The target was a transcriptional repressor from Bacteria candidate phyla, possibly a single domain of it.

Target sequence: MQAEDFVHLFRKYLRRRKLHITRARDRIAEEVFRMPGHCDASDLWAKLREDQIAPATIYRTLELLTDAGLVRKLLIKDRTCYEENLGRPHHEHLICGQCKQVVEFTDRTLEDRLAEIVETHGFRHQTHQVLISGLCPACQGRKGNSELSGLGGPEARC

Starting binder: GEENILLNITITFIFEDGTVIEKTTSALITIPLEPGSSENFSVTLDLKGKPLTIPMSYERDKDEDDYVVIDESSILAQFPDIVDYEFDVEPEVV

Co-folded model of the target and the binder:
């Protein structure tokens, strides 16, 4: 899929909802598709700073893309992030609290367990997100070095 | 063949101080019937005593959808105290 195809799908959604196509909406959709991985509204604002787009327009367009099913909304470290939804399998996230490395994973056993919990509480499932914060192997090494470096220990650094 | 389209355009502007101004205008365009056709035009409005020109195009899709594309970048360039705006464009074949 190319950026042009993604923008075309968004334009079709806008027409169906009797909303207008604007340069800002096209540009925001294009940039969301082209940005690698996750982005938040400030990432988009930085990329689009020469396009003279009202900040409110960025937020509304991201919500329109989410409502269209073209973008998935994620909550990562108290920031709302977005990623395109058409070519990616569902996945969950691990985040390092220090270096901010993101590891994506899919686990069928976890999905089955989440489905059991939803059923047990009588909910109709719509969507879910699992986000795990921790320390990556490299950052774990950094914590262990501060006391021992003065002693000439052999400990590896992060 | 060609087709004449009357576009009825209403724009609502919302300013920082909460002021709301609504402007209505129209454009008459002629576009070829062939799919993939487009016609560029613009509308000019008087907003707070200043002219504001908004470039647009009317586009005819290969899938029989017609739509208006709006380049609204001039709004904030000329009126930085605008915080939001909305367009309502109603096309009519005439």
């Amino acid at each position: 899929m190319q950026a042009e195809d993604f923008v075309h799908l968004f334009r079709k959604y806008l027409r169906r909802r009797k909303l207008h196509i604007t340069r800002a909406r096209d540009r925001i959709a294009e940039e969301v598709f082209r940005m690698p991985g996750h982005c938040d509204a400030s990432d988009l604002w930085a990329k689009l700073r020469e396009d003279q787009i009202a900040p409110a327009t960025i937020y509304r367009t991201l919500e329109l893309l989410t409502d269209a099913g073209l973008v998935r909304k994620l909550l990562i470290k108290d920031r709302t992030c977005y990623e395109e939804n058409l070519g990616r399998p569902h996945h969950e996230h691990l985040i390092c609290g220090q270096c901010k490395q993101v590891v994506e994973f899919t686990d069928r056993t976890l999905e089955d367990r989440l489905a059991e919990i939803v059923e047990t509480h009588g909910f109709r499932h719509q969507t879910h997100q699992v986000l795990i914060s921790g320390l990556c192997p490299a950052c774990q090494g950094r914590k262990g070095n501060s006391e021992l470096s003065g002693l000439g220990g052999p400990e590896a650094r992060c | 063949g060609e087709e004449n389209i009357l576009l009825n355009i209403t724009i609502t502007f919302i300013f920082e101080d909460g002021t709301v101004i609504e402007k209505t205008t129209s454009a008459l365009i002629t576009i070829p019937l062939e799919p993939g056709s487009s016609e560029n035009f613009s509308v000019t409005l008087d907003l707070k005593g200043k002219p504001l020109t908004i470039p647009m195009s009317y586009e005819r899709d290969k899938d029989e959808d017609d739509y208006v594309v709006i380049d609204e970048s001039s709004i904030l360039a000329q009126f930085p105290d605008i915080v939001d705006y909305e367009f309502d464009v109603e096309p009519e074949v005439v």

All structures and effects here were computed, not measured, with each effect derived by comparing predicted interfaces.

The first variant carried F87L, in strand 6 of the binder, where F87 hydrogen-bonded through its backbone to target H20. Probably, F87L left the binder holding the target less tightly. The variant could not be placed reliably on the target. Leucine has the same backbone groups as phenylalanine, so that bond alone did not explain the loss. The starting design remained the template.

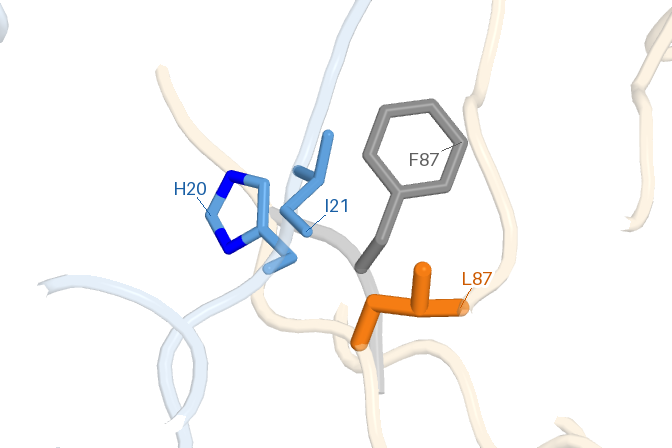
F87L near target H20 and I21, with the old side chain in gray, the new one in orange and target residues in blue. The close-ups each come from a single predicted structure, whose polar contacts are dashed; the description keeps to bonds found in a majority of the models.

E72Y changed a binder loop glutamate that hydrogen-bonded to target T22 and to the backbone of target R23 and A24. The E72Y variant lost predicted affinity, and its pose was uncertain. Target T22 leads into a helix, and the exposed backbone NH groups at the start of a helix suit a carboxylate. A bulky, neutral tyrosine was probably a poor substitute.

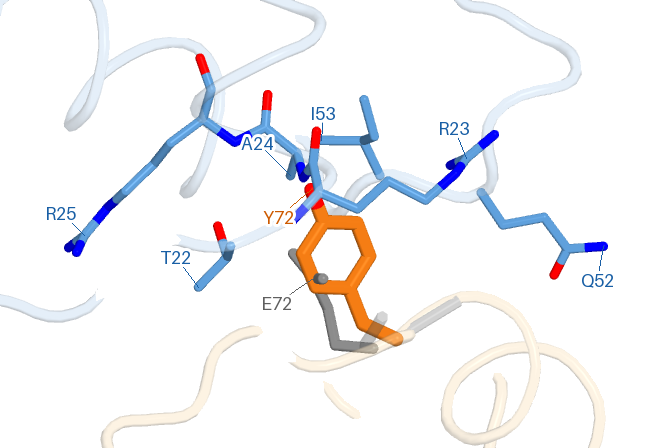
E72Y, laid onto the earlier design's pose, with target T22, R23, A24, R25, Q52 and I53.

Y67E, I70Y and D88R were made together. In strand 5 of the binder, Y67 rested against target R15 and I21, while I70 paired backbone to backbone with target I21 and R23 and lay against T22. Binder D88, in strand 6, only grazed target H20. The predicted effect of the trio on binding was detrimental. No dependable pose emerged. Removing the ring at 67 or crowding the strand pairing at 70 might have been responsible, but the mutations could not be judged separately.

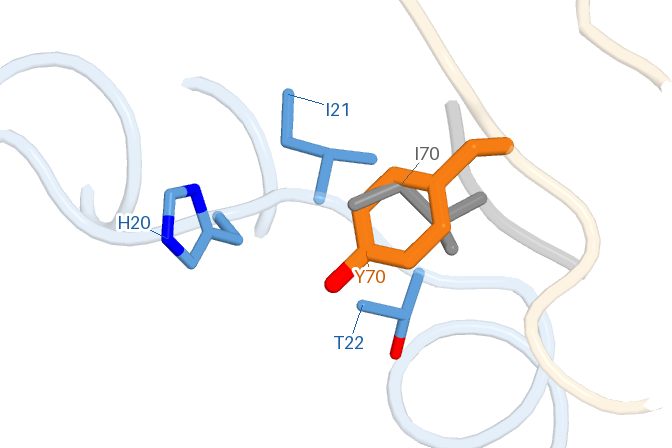
I70Y with target H20, I21 and T22.

E72M returned to the binder glutamate bonded to target T22, R23 and A24. With this mutation, the complex was expected to be less stable. The model did not settle on a binding mode. Methionine is about as long as glutamate but is uncharged and a weak hydrogen-bond acceptor, which suggested that reach alone was not enough here.

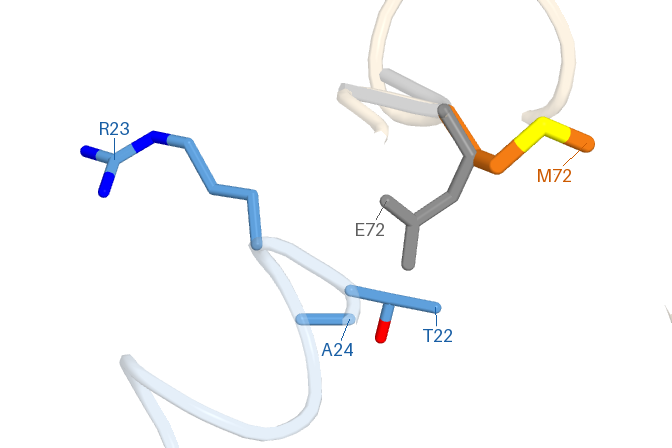
E72M with target T22, R23 and A24.

E72K reversed the charge of the same binder residue, whose partners were target T22 and the backbone just beyond it. The lysine probably left the binder attached less tightly. Again the placement was unreliable. A lysine side chain donates hydrogen bonds and cannot accept them, so it was likely mismatched with both the backbone NH groups and the nearby positive charge of target R23.

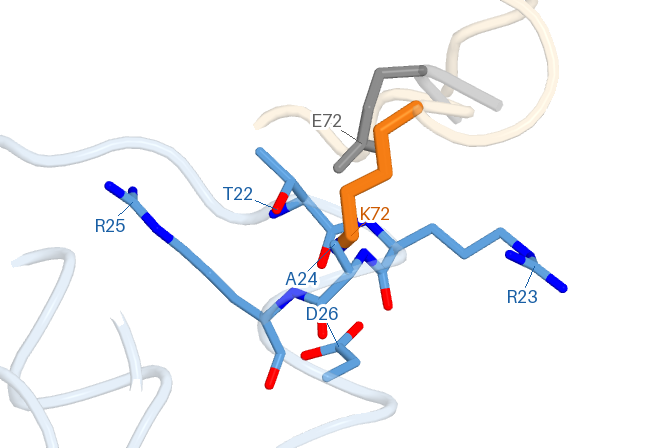
E72K, laid onto the earlier design's pose, with target T22, R23, A24, R25 and D26.

D71L replaced an aspartate in binder strand 5 that lay against target R23. The D71L variant lost affinity in the prediction and gave no trustworthy pose. Although the aspartate had shown no salt bridge, its negative charge may have complemented the arginine in a way that leucine, similar in shape but nonpolar, could not.

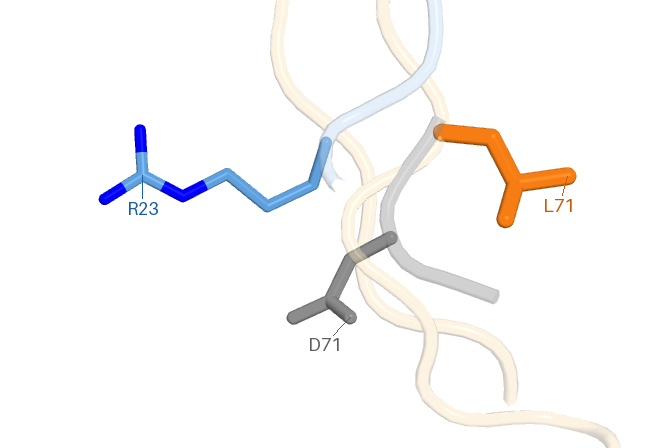
D71L beside target R23.

F87Y added a hydroxyl to the ring of binder F87, the residue whose backbone bonded to target H20. Its computed effect on binding was detrimental, and the arrangement of the complex was left in doubt. With both leucine and tyrosine disfavored, the exact shape and nonpolar character of phenylalanine may have helped to position strand 6, though the contacts did not show how.

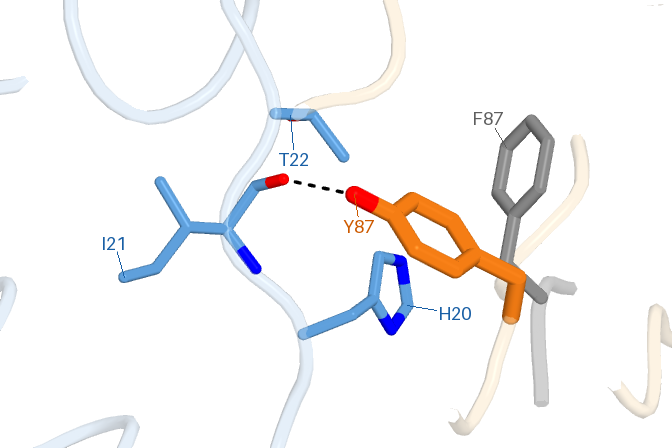
F87Y with target H20, I21 and T22.

V89I lengthened a side chain in binder strand 6, where V89 touched target H20 and also bonded to it through the backbone. Once the binder acquired V89I, the complex was predicted to be more stable. I89 kept both interactions. Isoleucine retains the beta branching that suits a strand, and its extra carbon may have fitted more snugly against the histidine. This variant became the template.

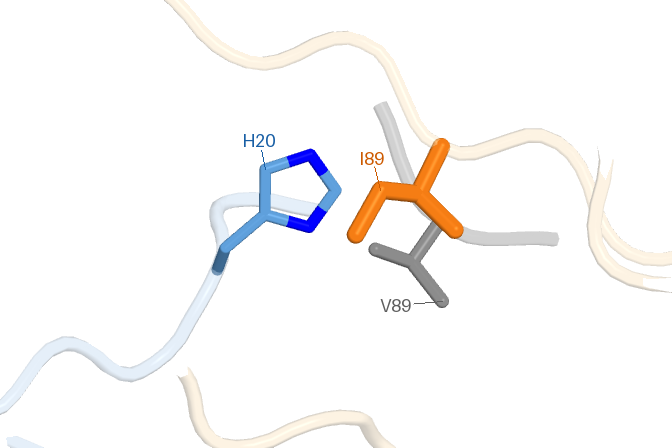
V89I beside target H20.

In the new template, binder I70 lay against target H20 and T22 and paired with the backbone of I21 and R23. It was mutated to glutamine. Probably, I70Q left the binder gripping the target less tightly. No credible pose was found. Glutamine could in principle make the same backbone bonds, so the likely cost was losing a compact, branched hydrophobic side chain that supported the pairing. V89I remained the only mutation retained.

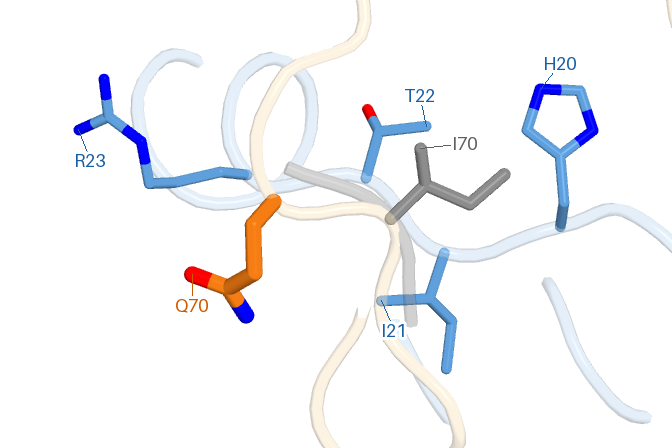
I70Q with target H20, I21, T22 and R23.

D61E extended a binder loop aspartate that, in this template, formed a salt bridge with target R15. The D61E variant kept about the same predicted affinity. E61 preserved the salt bridge and also leaned against the arginine. A loop facing a long, flexible side chain could apparently accommodate either acid. The template was unchanged.

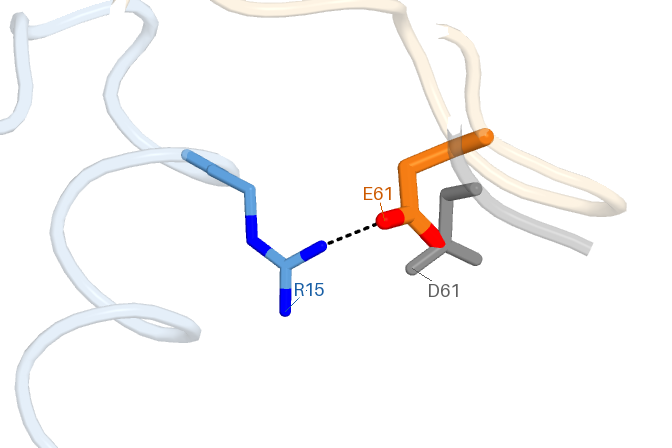
D61E beside target R15.

E72D shortened the binder's acid at position 72, which in the template hydrogen-bonded to target T22 and the backbone of R23. The modelled effect on binding was favorable. D72 kept those bonds, nestled against T22 and also bonded to the backbone of target A24, although a backbone pairing between binder V68 and target I21 disappeared. The shorter side chain probably held the carboxylate more firmly at the start of the helix. E72D joined V89I in the template.

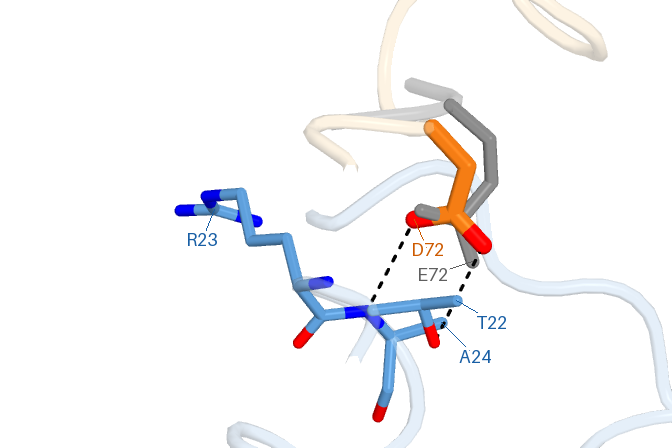
E72D with target T22, R23 and A24.

The next variant combined V68F, L76N and V83A. Binder V68, in strand 5, only brushed target I21, and V83, in strand 6, was similarly marginal at target A54 and A56. Binder L76, in a loop, sat against target Q52, I53 and A54. With all three mutations, the complex was expected to be more stable. The new contacts were all faint: F68 with target H20 and I21, N76 with Q52 and A54, and A83 with A56 and T57. They did not explain the gain, and no single mutation could be credited, but the leucine's packing seemed dispensable. All three entered the template.

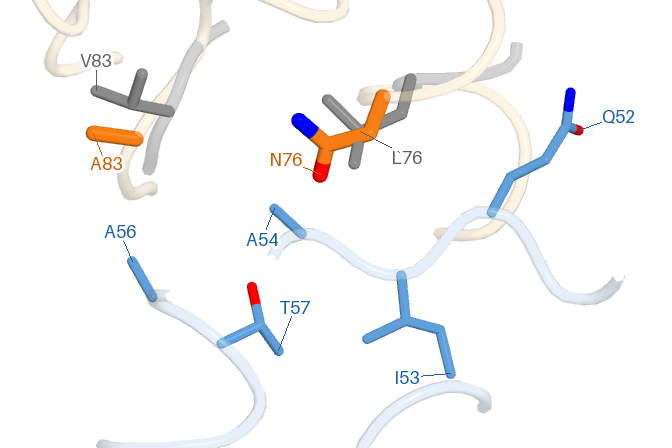
L76N and V83A with target Q52, I53, A54, A56 and T57.

D72N turned the binder aspartate into its amide, at the spot where it touched and hydrogen-bonded to target T22 and bonded to the backbone of R23 and A24. D72N was predicted to leave the binder holding on far less tightly. The variant had no reliable pose. Asparagine nearly matches aspartate in size, but lacks the charge and trades an acceptor oxygen for a donor group. This was the clearest sign that the site needed the carboxylate itself, and D72 stayed.

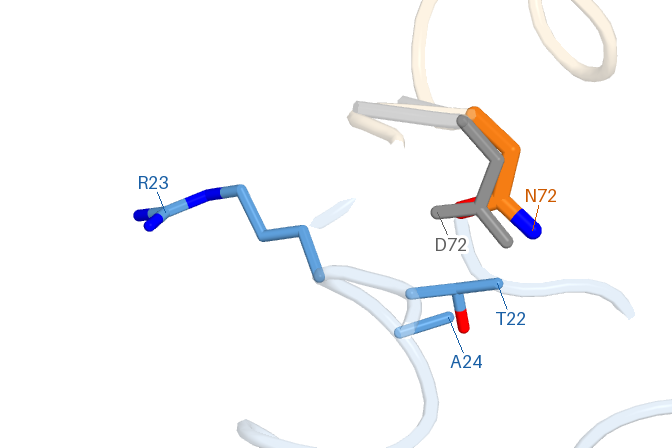
D72N with target T22, R23 and A24.

F68D, S73D and Y85M came as a set. Binder F68 lightly touched target H20 and I21, the loop residue S73 rested on target R23, and Y85, in strand 6, skimmed target A24 and T57. This variant lost a great deal of predicted affinity, and its position on the target was uncertain. The modest original contacts did not account for so large a drop. Removing two aromatic rings may have unsettled the binder's own strands, but the three effects could not be untangled.

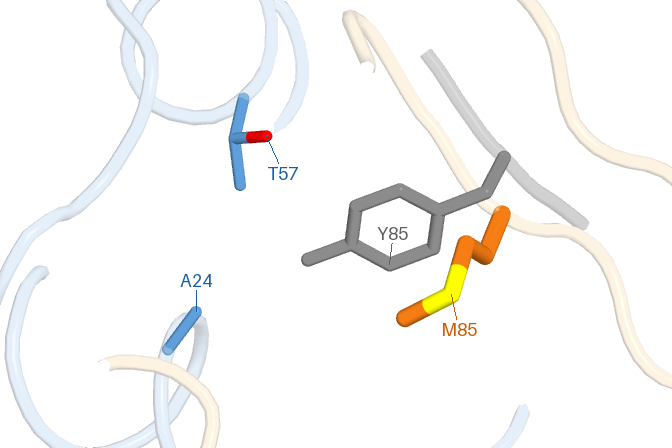
Y85M, laid onto the earlier design's pose, with target A24 and T57.

D65W altered a binder loop aspartate that formed a salt bridge with target K18 and hydrogen-bonded through its backbone to target R15. The predicted effect on binding was detrimental. W65 kept the backbone bond and lay against K18, but the salt bridge was gone. Nonpolar contact with the lysine apparently did not repay the loss of the charge pair, and the template kept D65.

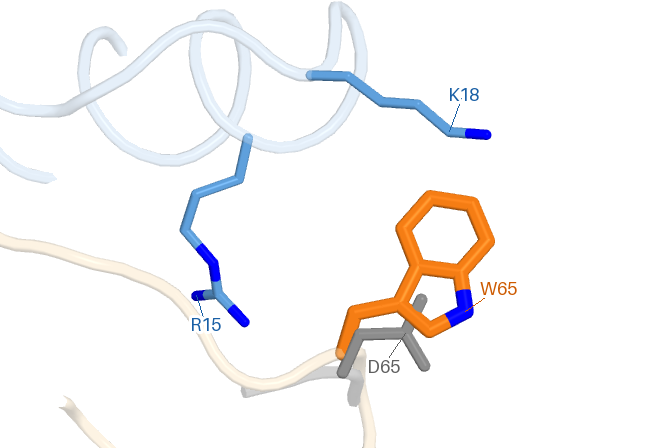
D65W with target R15 and K18.

D61Q, D65W and D84Y removed three binder acids at once. D61 had formed a salt bridge with target R15, and D65 one with K18 alongside its backbone bond to R15. D84, in strand 6, had both touched target R60 and formed a salt bridge with it. With these mutations, the modelled complex was less stable. Q61 made a hydrogen bond to R15, W65 only lay against K18, and Y84 rested on R60. Binder F68 gained a backbone pairing with target I21. The lost salt bridges probably outweighed that gain. D65W had already been unfavorable alone, while the shares of the other two were unknown.

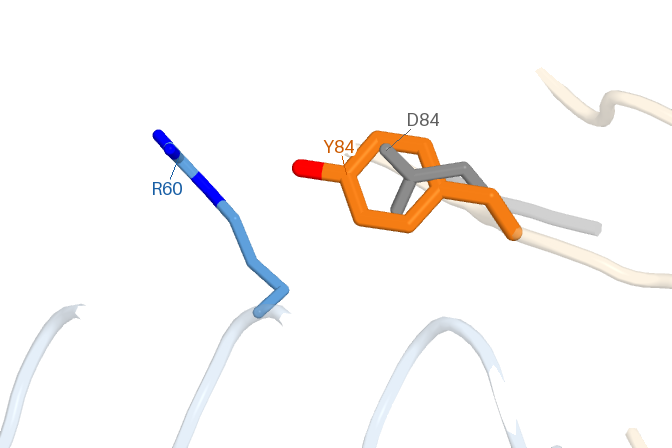
D84Y beside target R60.

Another variant combined I14T, G36Y and D84Y. Binder I14, in strand 1, and G36, in strand 3, had no persistent contact with the target, while D84 lay against target R60 in a salt bridge. Probably, these mutations left the binder holding the target more tightly. T14 and Y36 still made no lasting contact. Y84 gave up the salt bridge and spread across target A56 and R60, and binder F68 again paired with the backbone of target I21. An aromatic ring can suit an alanine and the flat face of an arginine, but the other two mutations might have acted through the binder's fold, so D84Y could not take sole credit. All three were kept.

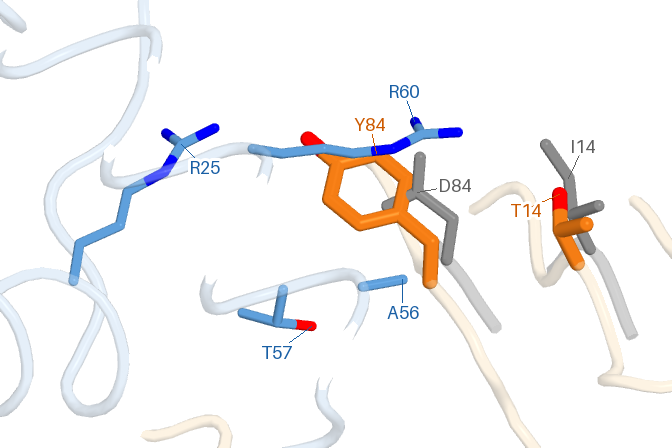
D84Y and I14T with target R25, A56, T57 and R60.

That variant was the best design overall, carrying I14T, G36Y, V68F, E72D, L76N, V83A, D84Y and V89I. It was predicted to bind far better than the starting design, with a confidently modelled interface.

Final binder: GEENILLNITITFTFEDGTVIEKTTSALITIPLEPYSSENFSVTLDLKGKPLTIPMSYERDKDEDDYFVIDDSSINAQFPDIAYYEFDIEPEVV

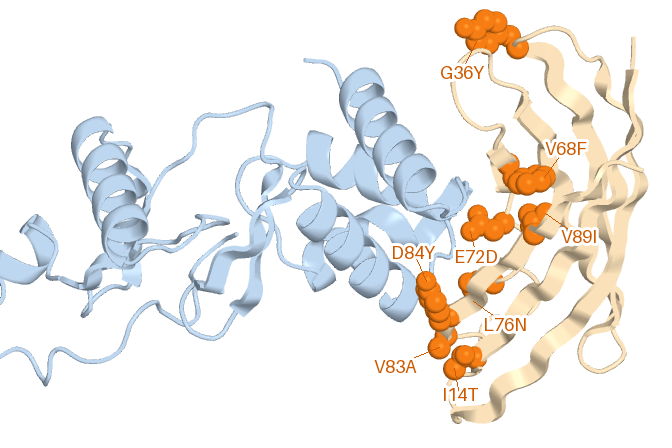
The whole final complex, with the target in pale blue, the binder in pale orange and side chains that differ from the start as orange spheres.

Overall, the predictions favored a binder that laid a strand along target H20 to R23, with backbone pairing from binder positions 68 and 70 and hydrophobic support from Y67, V69 and I70. At the start of the adjoining target helix, they favored a carboxylate at binder position 72, aspartate over glutamate. Beside target H20, they preferred phenylalanine at binder 87 and isoleucine at 89.

The predictions also favored an acidic binder loop facing target K12, R15 and K18. Either acid served at 61, aspartate was preferred to tryptophan at 65, and E64 formed salt bridges with K12 and R15 in the final model. Tyrosine at binder 84, against target A56 and R60, and smaller residues at 76 and 83 were supported only in combination with other mutations. The changes to avoid, by these predictions, were a neutral or positive side chain at 72, glutamine at 70, leucine at 71, leucine or tyrosine at 87, and trading the salt bridge at 65 for bulk.